# Recognition of Biomphalaria profilin by a helical minibinder

The target was profilin, an actin-binding protein, from Biomphalaria: MSWAAYVTNLEGGKGRCKYAGIWGKQGGVWAESPDKSQFPISAEDVAVATRAVVNQDQNVMGTGLTIAKNKFTCLRMEPEILICQGKGDNKDHSLVIAVSTQAVIIGFNPDPDVKTAQVREGVEGVKDYLKSVGY

The starting design was a 77-residue minibinder: SLSPEEERERLSRALREIEDRLVERAARRTGSSRAEARREVHARFPDYFYLIYVALQDGDFEKARRLIAELRRRHAQ

The two are predicted to dock like this:
Amino acid sequence: MSWAAYVTNLEGGKGRCKYAGIWGKQGGVWAESPDKSQFPISAEDVAVATRAVVNQDQNVMGTGLTIAKNKFTCLRMEPEILICQGKGDNKDHSLVIAVSTQAVIIGFNPDPDVKTAQVREGVEGVKDYLKSVGY
Amino acid sequence: SLSPEEERERLSRALREIEDRLVERAARRTGSSRAEARREVHARFPDYFYLIYVALQDGDFEKARRLIAELRRRHAQ
């Protein structure tokens, strides 16, 4: 069984994610980018991000999030998706977190030439597809 | 000749027919509900179903056709 096709498509798709991950909503990685050097996300980070989206925790819009040891400003929260941008020196970093029925989809790109909207397009597309097939 | 929309619908229908066959087989094999069997089929073949879906969304009907034929030949006969 391989969830890697979703990760590979996120890495090579419109979002051009440097890190992409598919995690279980209750924990555990299903597949993720083999190179985590620029985005060393932990299971604890995923749990924090998942709770923010599932609970629609509006406080993160003011406080931001710390994920993979970096601080992010939360730009937009929608019912199943949180769109973030790095703080300070990381202002070109894009982070998108989406929650399907059973999974958390995470896309990150540090490239200044890649817009958050591109990362969102990829991540949201995987989230929508997983929901349509029962995940 | 078919329009892009007609070709996408034709190929989407072909994929649904294969999916239905695989789901029915999985449900019989395991005694599971249709919904559980469908989740199993999509977990077993994400490198077909998701890639075909992406090809159809992108209008790459040659790639979608090739992957559908391969999935049918290898797994749905």
């Amino acid at each position: 069984m391989s969830w890697a096709a979703y990760v590979t498509n996120l890495e090579g798709g419109k979002g051009r994610c440097k890190y992409a991950g598919i995690w279980g909503k209750q924990g555990g990685v299903w597949a993720e980018s083999p190179d985590k050097s620029q985005f060393p996300i932990s299971a604890e980070d995923v749990a924090v991000a998942t709770r923010a989206v599932v609970n629609q925790d509006q406080n993160v819009m003011g406080t931001g999030l710390t994920i993979a040891k970096n601080k992010f400003t939360c730009l937009r929260m929608e019912p199943e998706i949180l769109i973030c941008q790095g703080k300070g020196d990381n202002k070109d970093h894009s982070l998108v977190i989406a929650v399907s029925t059973q999974a958390v989809i995470i896309g990150f790109n540090p490239d200044p030439d890649v817009k958050t909207a591109q990362v969102r397009e990829g991540v949201e597309g995987v989230k929508d597809y997983l929901k349509s097939v029962g995940y | 000749s078919l329009s892009p929309e007609e070709e996408r619908e034709r190929l989407s229908r072909a994929l649904r027919e294969i999916e239905d066959r695989l789901v029915e087989r999985a449900a019989r094999r395991t005694g599971s509900s249709r919904a559980e069997a469908r989740r199993e089929v999509h977990a077993r073949f994400p490198d077909y179903f998701y890639l075909i879906y992406v090809a159809l969304q992108d209008g790459d009907f040659e790639k979608a056709r090739r992957l559908i034929a391969e999935l049918r030949r290898r797994h749905a006969q």

The site joined two regions of profilin: Trp3, Tyr6 and Asn9 near the N-terminus, and Val126, Tyr129, Val133 and Tyr135 near the C-terminus. The binder initially met this largely aromatic and aliphatic surface with Arg38, Arg39, His42, Ala43, Pro46, Tyr50 and Tyr53, all on its second helix. Every structure and binding outcome here was predicted by computer, and none was measured.

## 1. Ala43Gly, Pro46Ala and Phe49Gln

Together, Ala43Gly, Pro46Ala and Phe49Gln were predicted to diminish binding greatly. In the starting design, Ala43 lay against profilin's Met1, Trp3 and Tyr135, Pro46 against its Tyr6, and Phe49 grazed its Tyr129. All three mutations removed nonpolar surface, but the candidate had no reliable docking to show which mattered. The starting design remained the parent sequence, the best so far and the basis for further mutations.

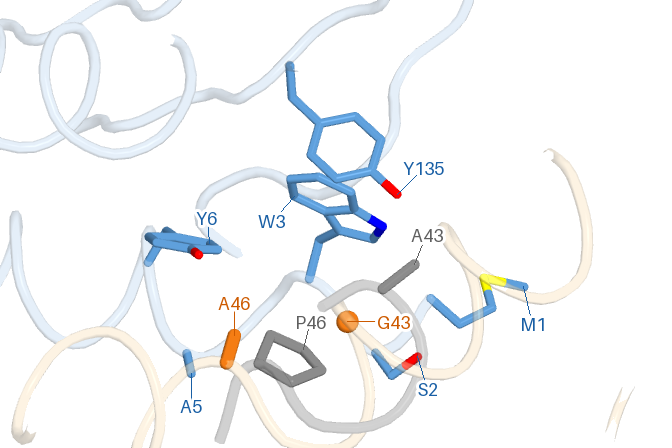
Ala43Gly and Pro46Ala near profilin's Trp3, Tyr6 and Tyr135, with old side chains gray, new ones orange and target residues blue. Dashes in these pictures mark polar contacts in a single prediction; the discussion ignores those that don't recur across predictions.

## 2. His42Leu, Ala43Gly and Pro46Ala

With His42Leu, Ala43Gly and Pro46Ala, predicted binding was stronger. The binder shifted, and where His42 had met profilin's Val133, Leu42 reached both Val133 and Tyr135 while its backbone hydrogen-bonded to the target's Tyr6. Gly43 made only glancing contacts, and Ala46 stayed against Tyr6.

Binder Arg38 moved its hydrogen bond from the backbone of profilin's Ser132 to that of Val133, the Arg39 backbone gained one to target Trp3, and Tyr50 lost one to target Asn9. Leucine plausibly suited this nonpolar patch better than histidine, although its effect was not isolated. All three mutations were carried forward.

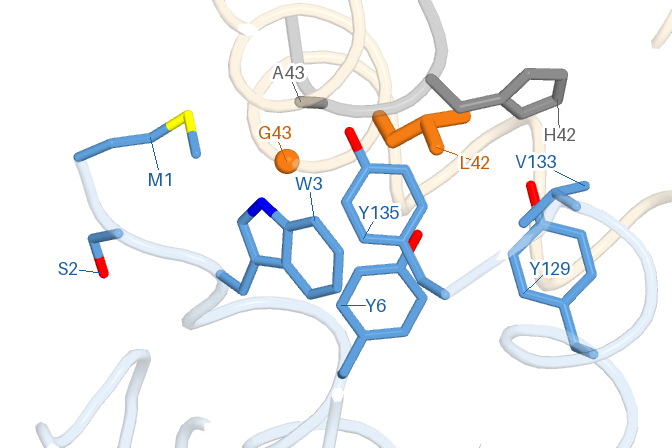
His42Leu and Ala43Gly beside profilin's Trp3, Tyr6, Val133 and Tyr135.

## 3. Ser32Val, Asp47Met and Tyr53Phe

Predicted binding was much weaker after Ser32Val, Asp47Met and Tyr53Phe, and the candidate was dropped. Loop position 32 still lacked a steady partner, and position 47 still only brushed profilin's Ala5. Phe53 added the target's Ser132 to existing contacts with Asp128 and Tyr129, while binder Arg39 lost its hydrogen bond to Trp3. Wider contact at one position thus did not ensure a better interface.

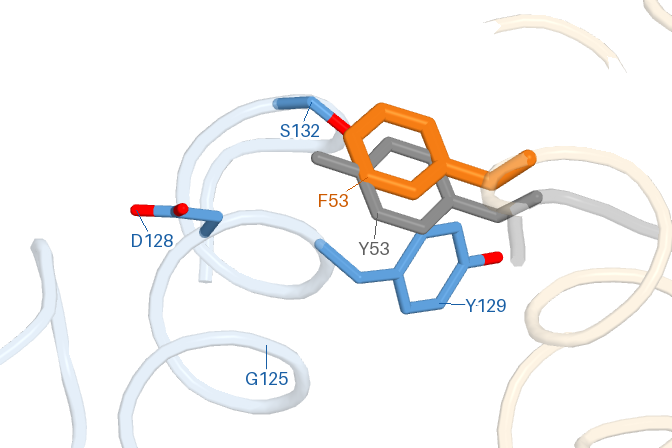
Tyr53Phe beside profilin's Asp128, Tyr129 and Ser132.

## 4. Arg38Leu, Asp47Met and Tyr53Phe

The combination of Arg38Leu, Asp47Met and Tyr53Phe was predicted to diminish binding sharply and was discarded. No dependable complex emerged. A leucine side chain could not replace Arg38's hydrogen bond to profilin's Val133 backbone, but the other two mutations had already fared poorly with Arg38 intact, so the cause was uncertain.

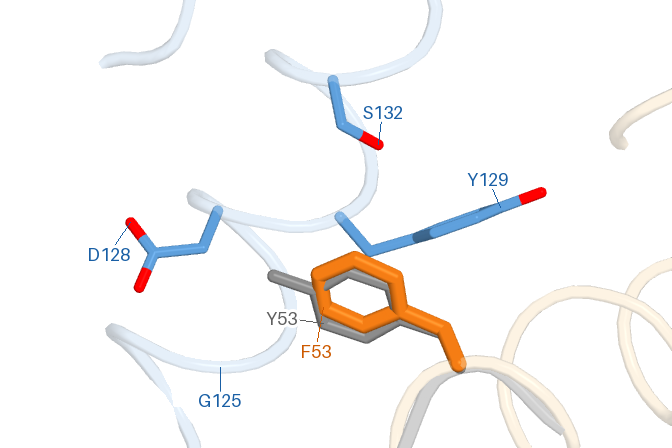
Tyr53Phe with profilin's Gly125, Asp128, Tyr129 and Ser132.

## 5. Ala14Glu and Glu19Arg

Ala14Glu and Glu19Arg, both on the first helix, were predicted to boost binding. Position 14 had no lasting target contact before or after. Arg19 newly grazed profilin's Val133, while binder Arg38 stopped packing against that residue. These small changes did not explain the gain, which may have involved the redistributed charge. Both mutations entered the parent sequence.

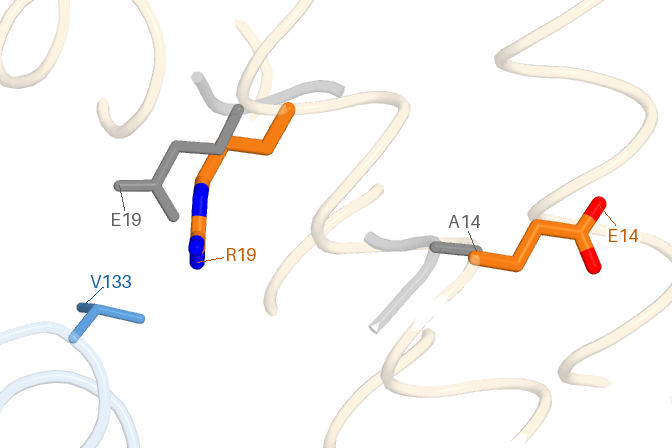
Glu19Arg and Ala14Glu, shown with profilin's Val133.

## 6. Leu42Val and Asp47Tyr

Leu42Val with Asp47Tyr gave far weaker predicted binding, and neither was kept. Leu42 had bridged profilin's Val133 and Tyr135, whereas Asp47 had scarcely met its Ala5. Valine, shorter and less suited to helices, may have undone that bridge, or tyrosine may have crowded the edge. The docking was too uncertain to decide.

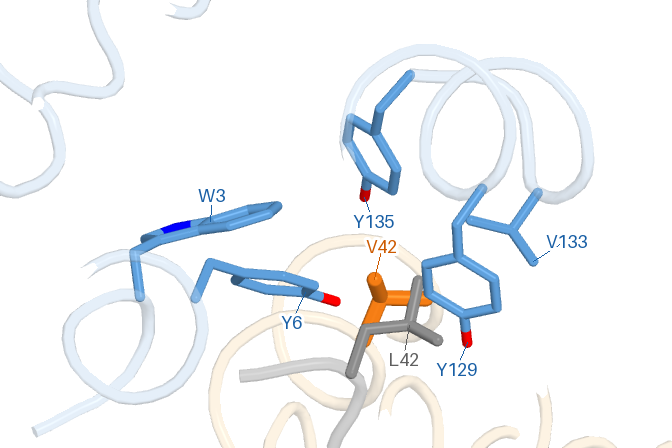
Leu42Val among profilin's Tyr6, Val133 and Tyr135.

## 7. Ala26Ile

On its own, Ala26Ile was predicted to boost binding. Neither residue at this first-helix position made sustained contact with profilin, so the interface offered no explanation. The larger hydrophobic side chain may have improved packing within the binder. Ile26 joined the parent sequence.

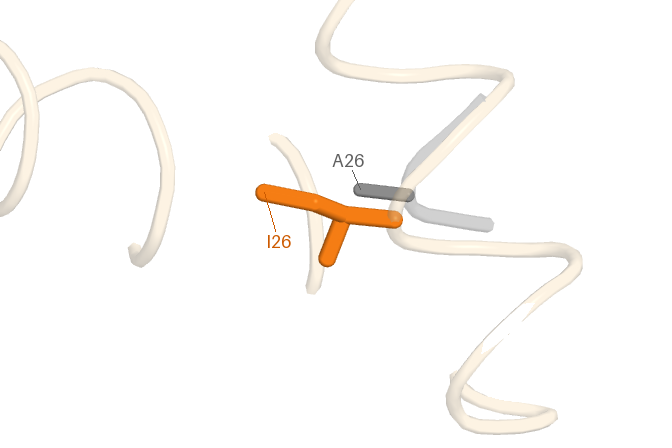
Ala26Ile, with no target residue near enough to be drawn.

## 8. Ala46Arg, Phe49Gln and His75Val

A candidate bearing Ala46Arg, Phe49Gln and His75Val had much weaker predicted binding and was set aside. Ala46 had rested on profilin's Tyr6, Phe49 had brushed its Tyr129, and His75, on the third helix, had no steady partner. A long, charged arginine may have fitted poorly against Tyr6, though no trustworthy structure supported that inference.

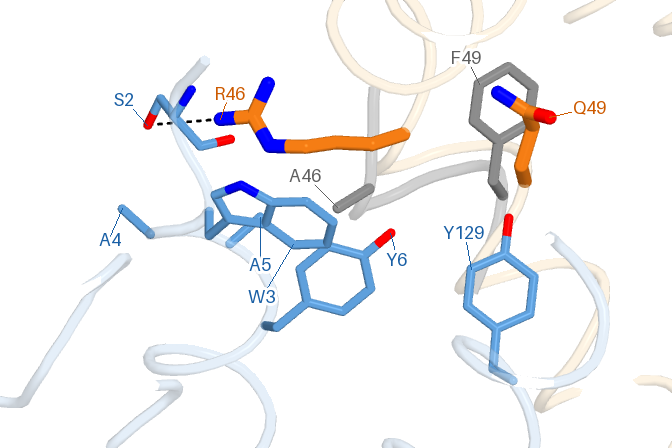
Ala46Arg and Phe49Gln near profilin's Ala5, Tyr6 and Tyr129.

## 9. Leu42Phe, Arg44His and Tyr53Phe

Leu42Phe, Arg44His and Tyr53Phe were jointly predicted to diminish binding severely, leaving the parent sequence unchanged. The candidate could not be placed reliably. Phenylalanine may have been too bulky for Leu42's place against profilin's Val133 and Tyr135, but Arg44's faint contact with target Ser2 and Tyr53's packing against Tyr129 were also at stake.

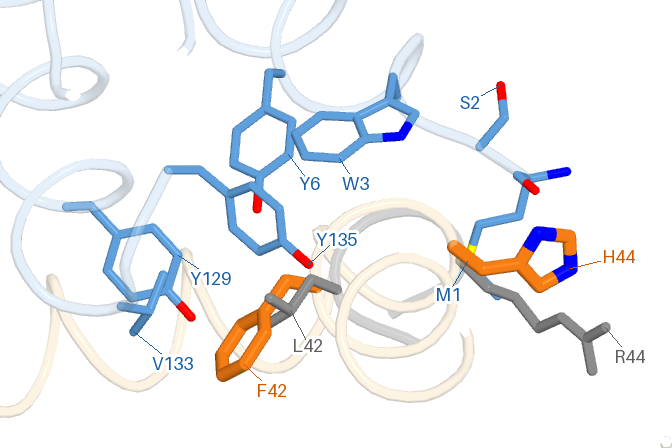
Leu42Phe and Arg44His with profilin's Ser2, Val133 and Tyr135.

## 10. Tyr53Phe

Tyr53Phe alone made predicted binding far weaker and was not retained. The ring still lay against profilin's Tyr129 and now also met Asp128, but binder Tyr50 lost a hydrogen bond that it made in the parent sequence to the target's Val126 backbone. Since only a hydroxyl had been removed, that group probably helped position this end of the helix, despite having no identified hydrogen bond of its own. This mutation might have sufficed to cause the losses in candidates 3, 4 and 9.

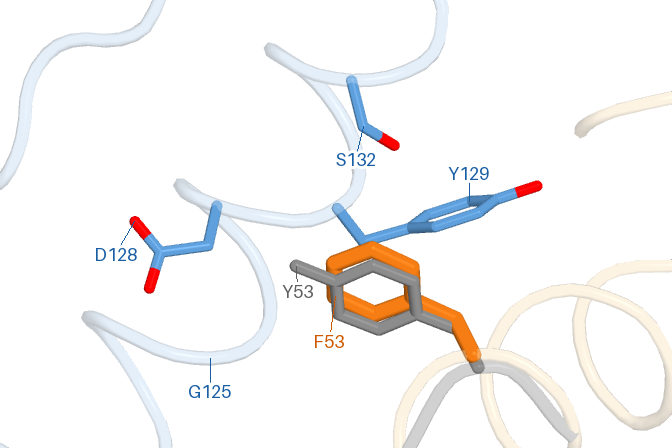
Tyr53Phe next to profilin's Asp128 and Tyr129.

## 11. Tyr50Arg

The single mutation Tyr50Arg was predicted to diminish binding greatly. Tyr50 had spanned both regions of the site, touching profilin's Tyr6, Asn9, Gly125, Val126 and Tyr129 and hydrogen-bonding to the Val126 backbone. A flexible, charged arginine presumably could not replace a flat ring with a well-placed hydroxyl. The candidate lacked a well-defined docking and was dropped.

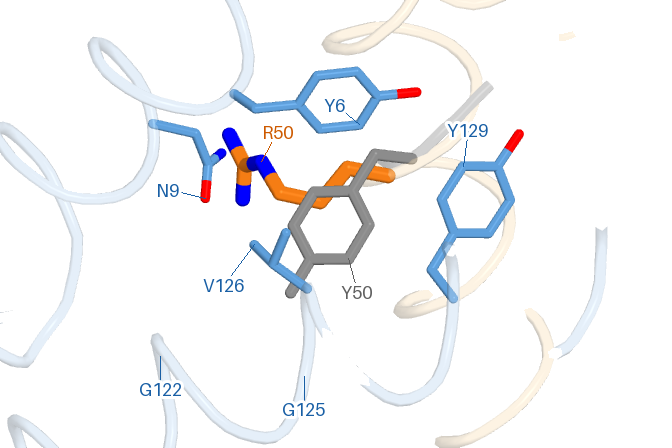
Tyr50Arg, laid onto the parent's pose, among profilin's Tyr6, Asn9, Val126 and Tyr129.

## 12. Asp47Met and Phe49Gln

Predicted binding was weaker with Asp47Met and Phe49Gln. Met47 settled against profilin's Ala5, which aspartate had only grazed, and position 49 stayed at the fringe of the target's Tyr129. Binder Arg39, however, lost its backbone hydrogen bond to profilin's Trp3, as in candidate 3, which also carried Met47. That loss may have outweighed the added packing, and neither mutation was kept.

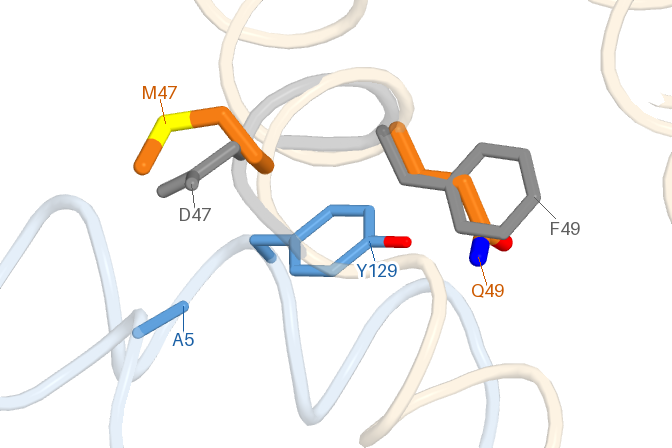
Asp47Met and Phe49Gln beside profilin's Ala5 and Tyr129.

## 13. Arg38Met, Gly43Glu and Ala46Val

Introducing Arg38Met, Gly43Glu and Ala46Val left predicted binding much weaker, so the parent sequence stood. Methionine lacked arginine's hydrogen-bond donors for profilin's Val133 backbone, while glutamate and valine added bulk near its Trp3 and Tyr6. Without a credible model of the complex, these possible causes could not be separated.

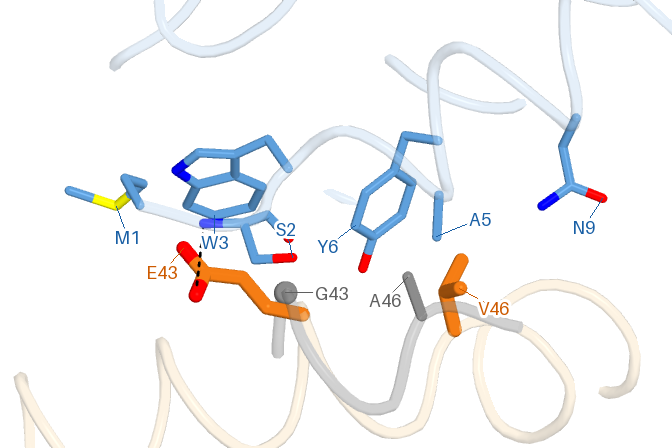
Gly43Glu and Ala46Val near profilin's Ser2, Trp3 and Tyr6.

## 14. Arg38Asn

By itself, Arg38Asn was predicted to diminish binding steeply. No reliable arrangement was found, and arginine was retained. Asparagine could also donate hydrogen bonds, but it was probably too short to reach profilin's Val133 backbone. Length combined with a charged, hydrogen-donating tip appeared to matter, a reading consistent with the leucine and methionine candidates.

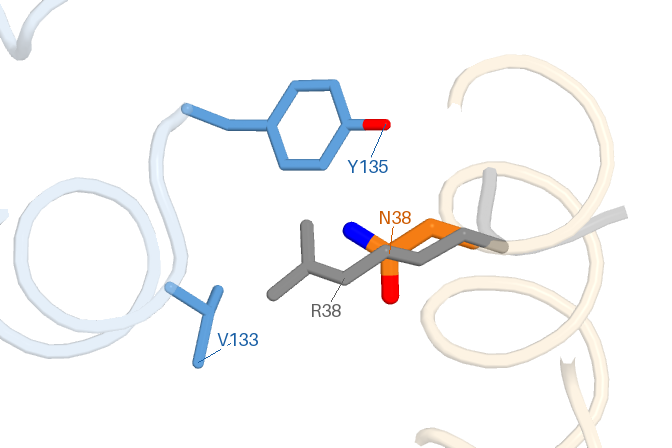
Arg38Asn beside profilin's Val133 and Tyr135.

## 15. Tyr53Phe and Arg74Glu

Pairing Tyr53Phe with Arg74Glu produced far weaker predicted binding, and the pair was discarded. Position 74, on the third helix, had no steady target contact in either form. Phe53 again met profilin's Asp128 and Tyr129, and Tyr50 again lost its bond to the target's Val126. Binder Arg38 gained packing against Val133, but Arg39 left profilin's Trp30. The charge reversal evidently did not make up for the missing hydroxyl.

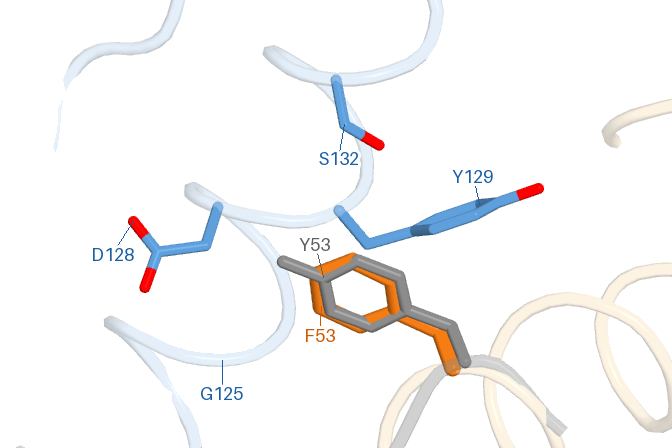
Tyr53Phe near profilin's Gly125, Asp128 and Tyr129.

## 16. Arg44Gln and Tyr53Phe

Arg44Gln and Tyr53Phe were predicted to diminish binding heavily and were not adopted. Gln44, like arginine, only skimmed profilin's Ser2. Phe53 added contact with the target's Asp128, while Tyr50's hydrogen bond to Val126 disappeared. The resemblance to candidate 10 pointed to Tyr53Phe as the likely cause.

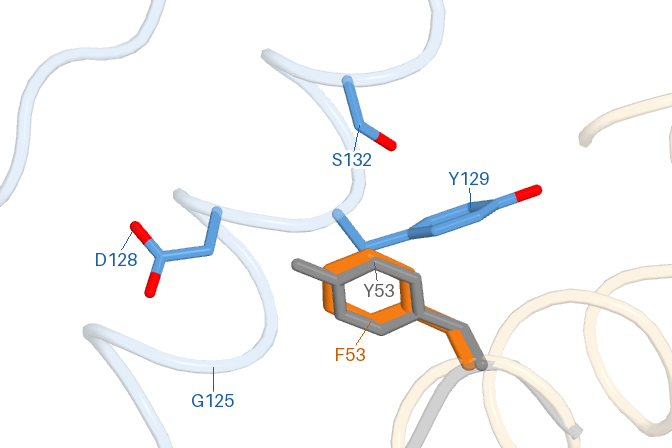
Tyr53Phe alongside the target's Asp128, Tyr129 and Ser132.

## 17. Glu40Tyr and Gly43Asn

With Glu40Tyr and Gly43Asn, predicted binding was much weaker. Both positions went from glancing contact to packing, Tyr40 against profilin's Met1 and Asn43 against Met1 and Trp3, and binder Arg38 gained packing against Val133. Yet Arg39 lost its hydrogen bond to the target's Trp3 and its contact with Trp30, and Tyr50 lost its bond to Val126. Added bulk at profilin's N-terminus may have displaced the helix from more valuable interactions. Neither mutation was kept.

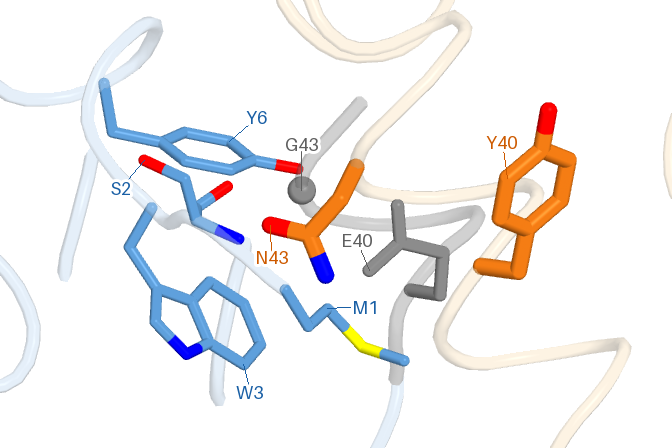
Gly43Asn and Glu40Tyr beside profilin's Met1, Ser2 and Trp3.

## 18. Phe49Gln, Tyr50Phe and Tyr53His

Phe49Gln, Tyr50Phe and Tyr53His together were predicted to diminish binding greatly and were rejected. All three positions had bordered profilin's Tyr129. Phe50 lacked a hydroxyl for the target's Val126 backbone, His53 offered a smaller ring, and Gln49 offered none. No convincing complex was obtained, so their separate effects remained unknown.

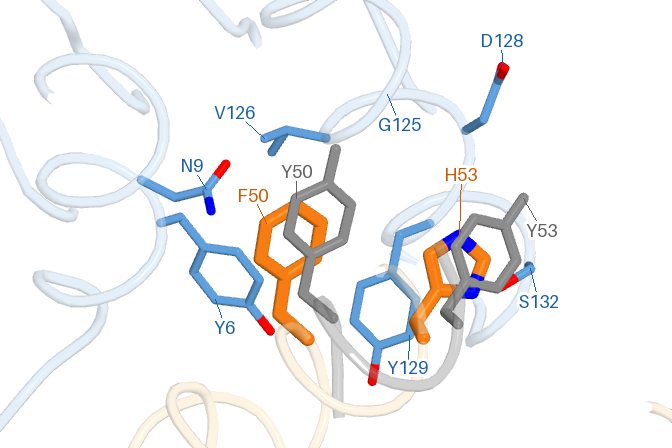
Tyr50Phe and Tyr53His among profilin's Tyr6, Val126 and Tyr129.

## The resulting design and the preferences of the site

The best design overall was candidate 7: SLSPEEERERLSRELREIRDRLVERIARRTGSSRAEARREVLGRFADYFYLIYVALQDGDFEKARRLIAELRRRHAQ

It carried Ala14Glu, Glu19Arg, Ala26Ile, His42Leu, Ala43Gly and Pro46Ala. Its interface was confidently modelled, and its predicted binding was far stronger than that of the starting design.

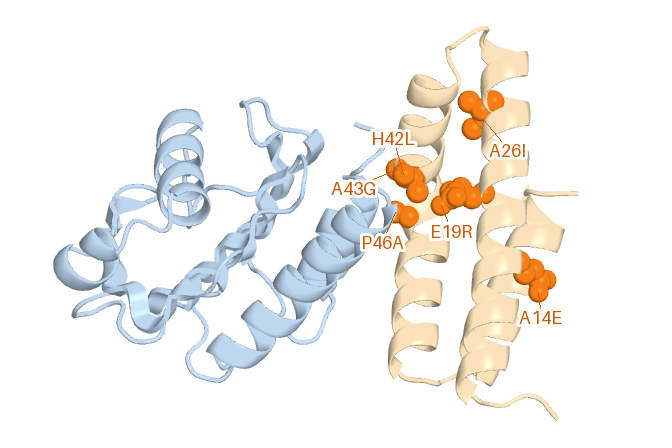
The whole final complex, with profilin pale blue, the binder pale orange and the side chains that differ from the start as orange spheres.

The predictions favored one helix lying across both terminal regions of profilin. At one end, a long Arg38 reached the target's Val133 backbone, while Arg39 lay against its Trp3, Trp30 and Tyr135. In the middle, they favored a nonpolar Leu42 against profilin's Val133 and Tyr135, together with small Gly43 and Ala46 near its Trp3 and Tyr6. The backbones of Arg39 and Leu42 hydrogen-bonded to those last two residues. At the other end, they favored two tyrosines, Tyr50 spanning the site and bonding to the target's Val126 backbone, and Tyr53 resting on its Tyr129. First-helix mutations also helped, for reasons the contacts did not reveal.

The clearest changes to avoid were shortening Arg38 to asparagine, replacing Tyr50 with arginine and removing the Tyr53 hydroxyl. On the less certain evidence of combined mutations, the predictions also disfavored valine or phenylalanine at position 42, larger side chains at 43 and 46, and extra peripheral packing gained at the expense of the hydrogen bonds of Arg39 and Tyr50.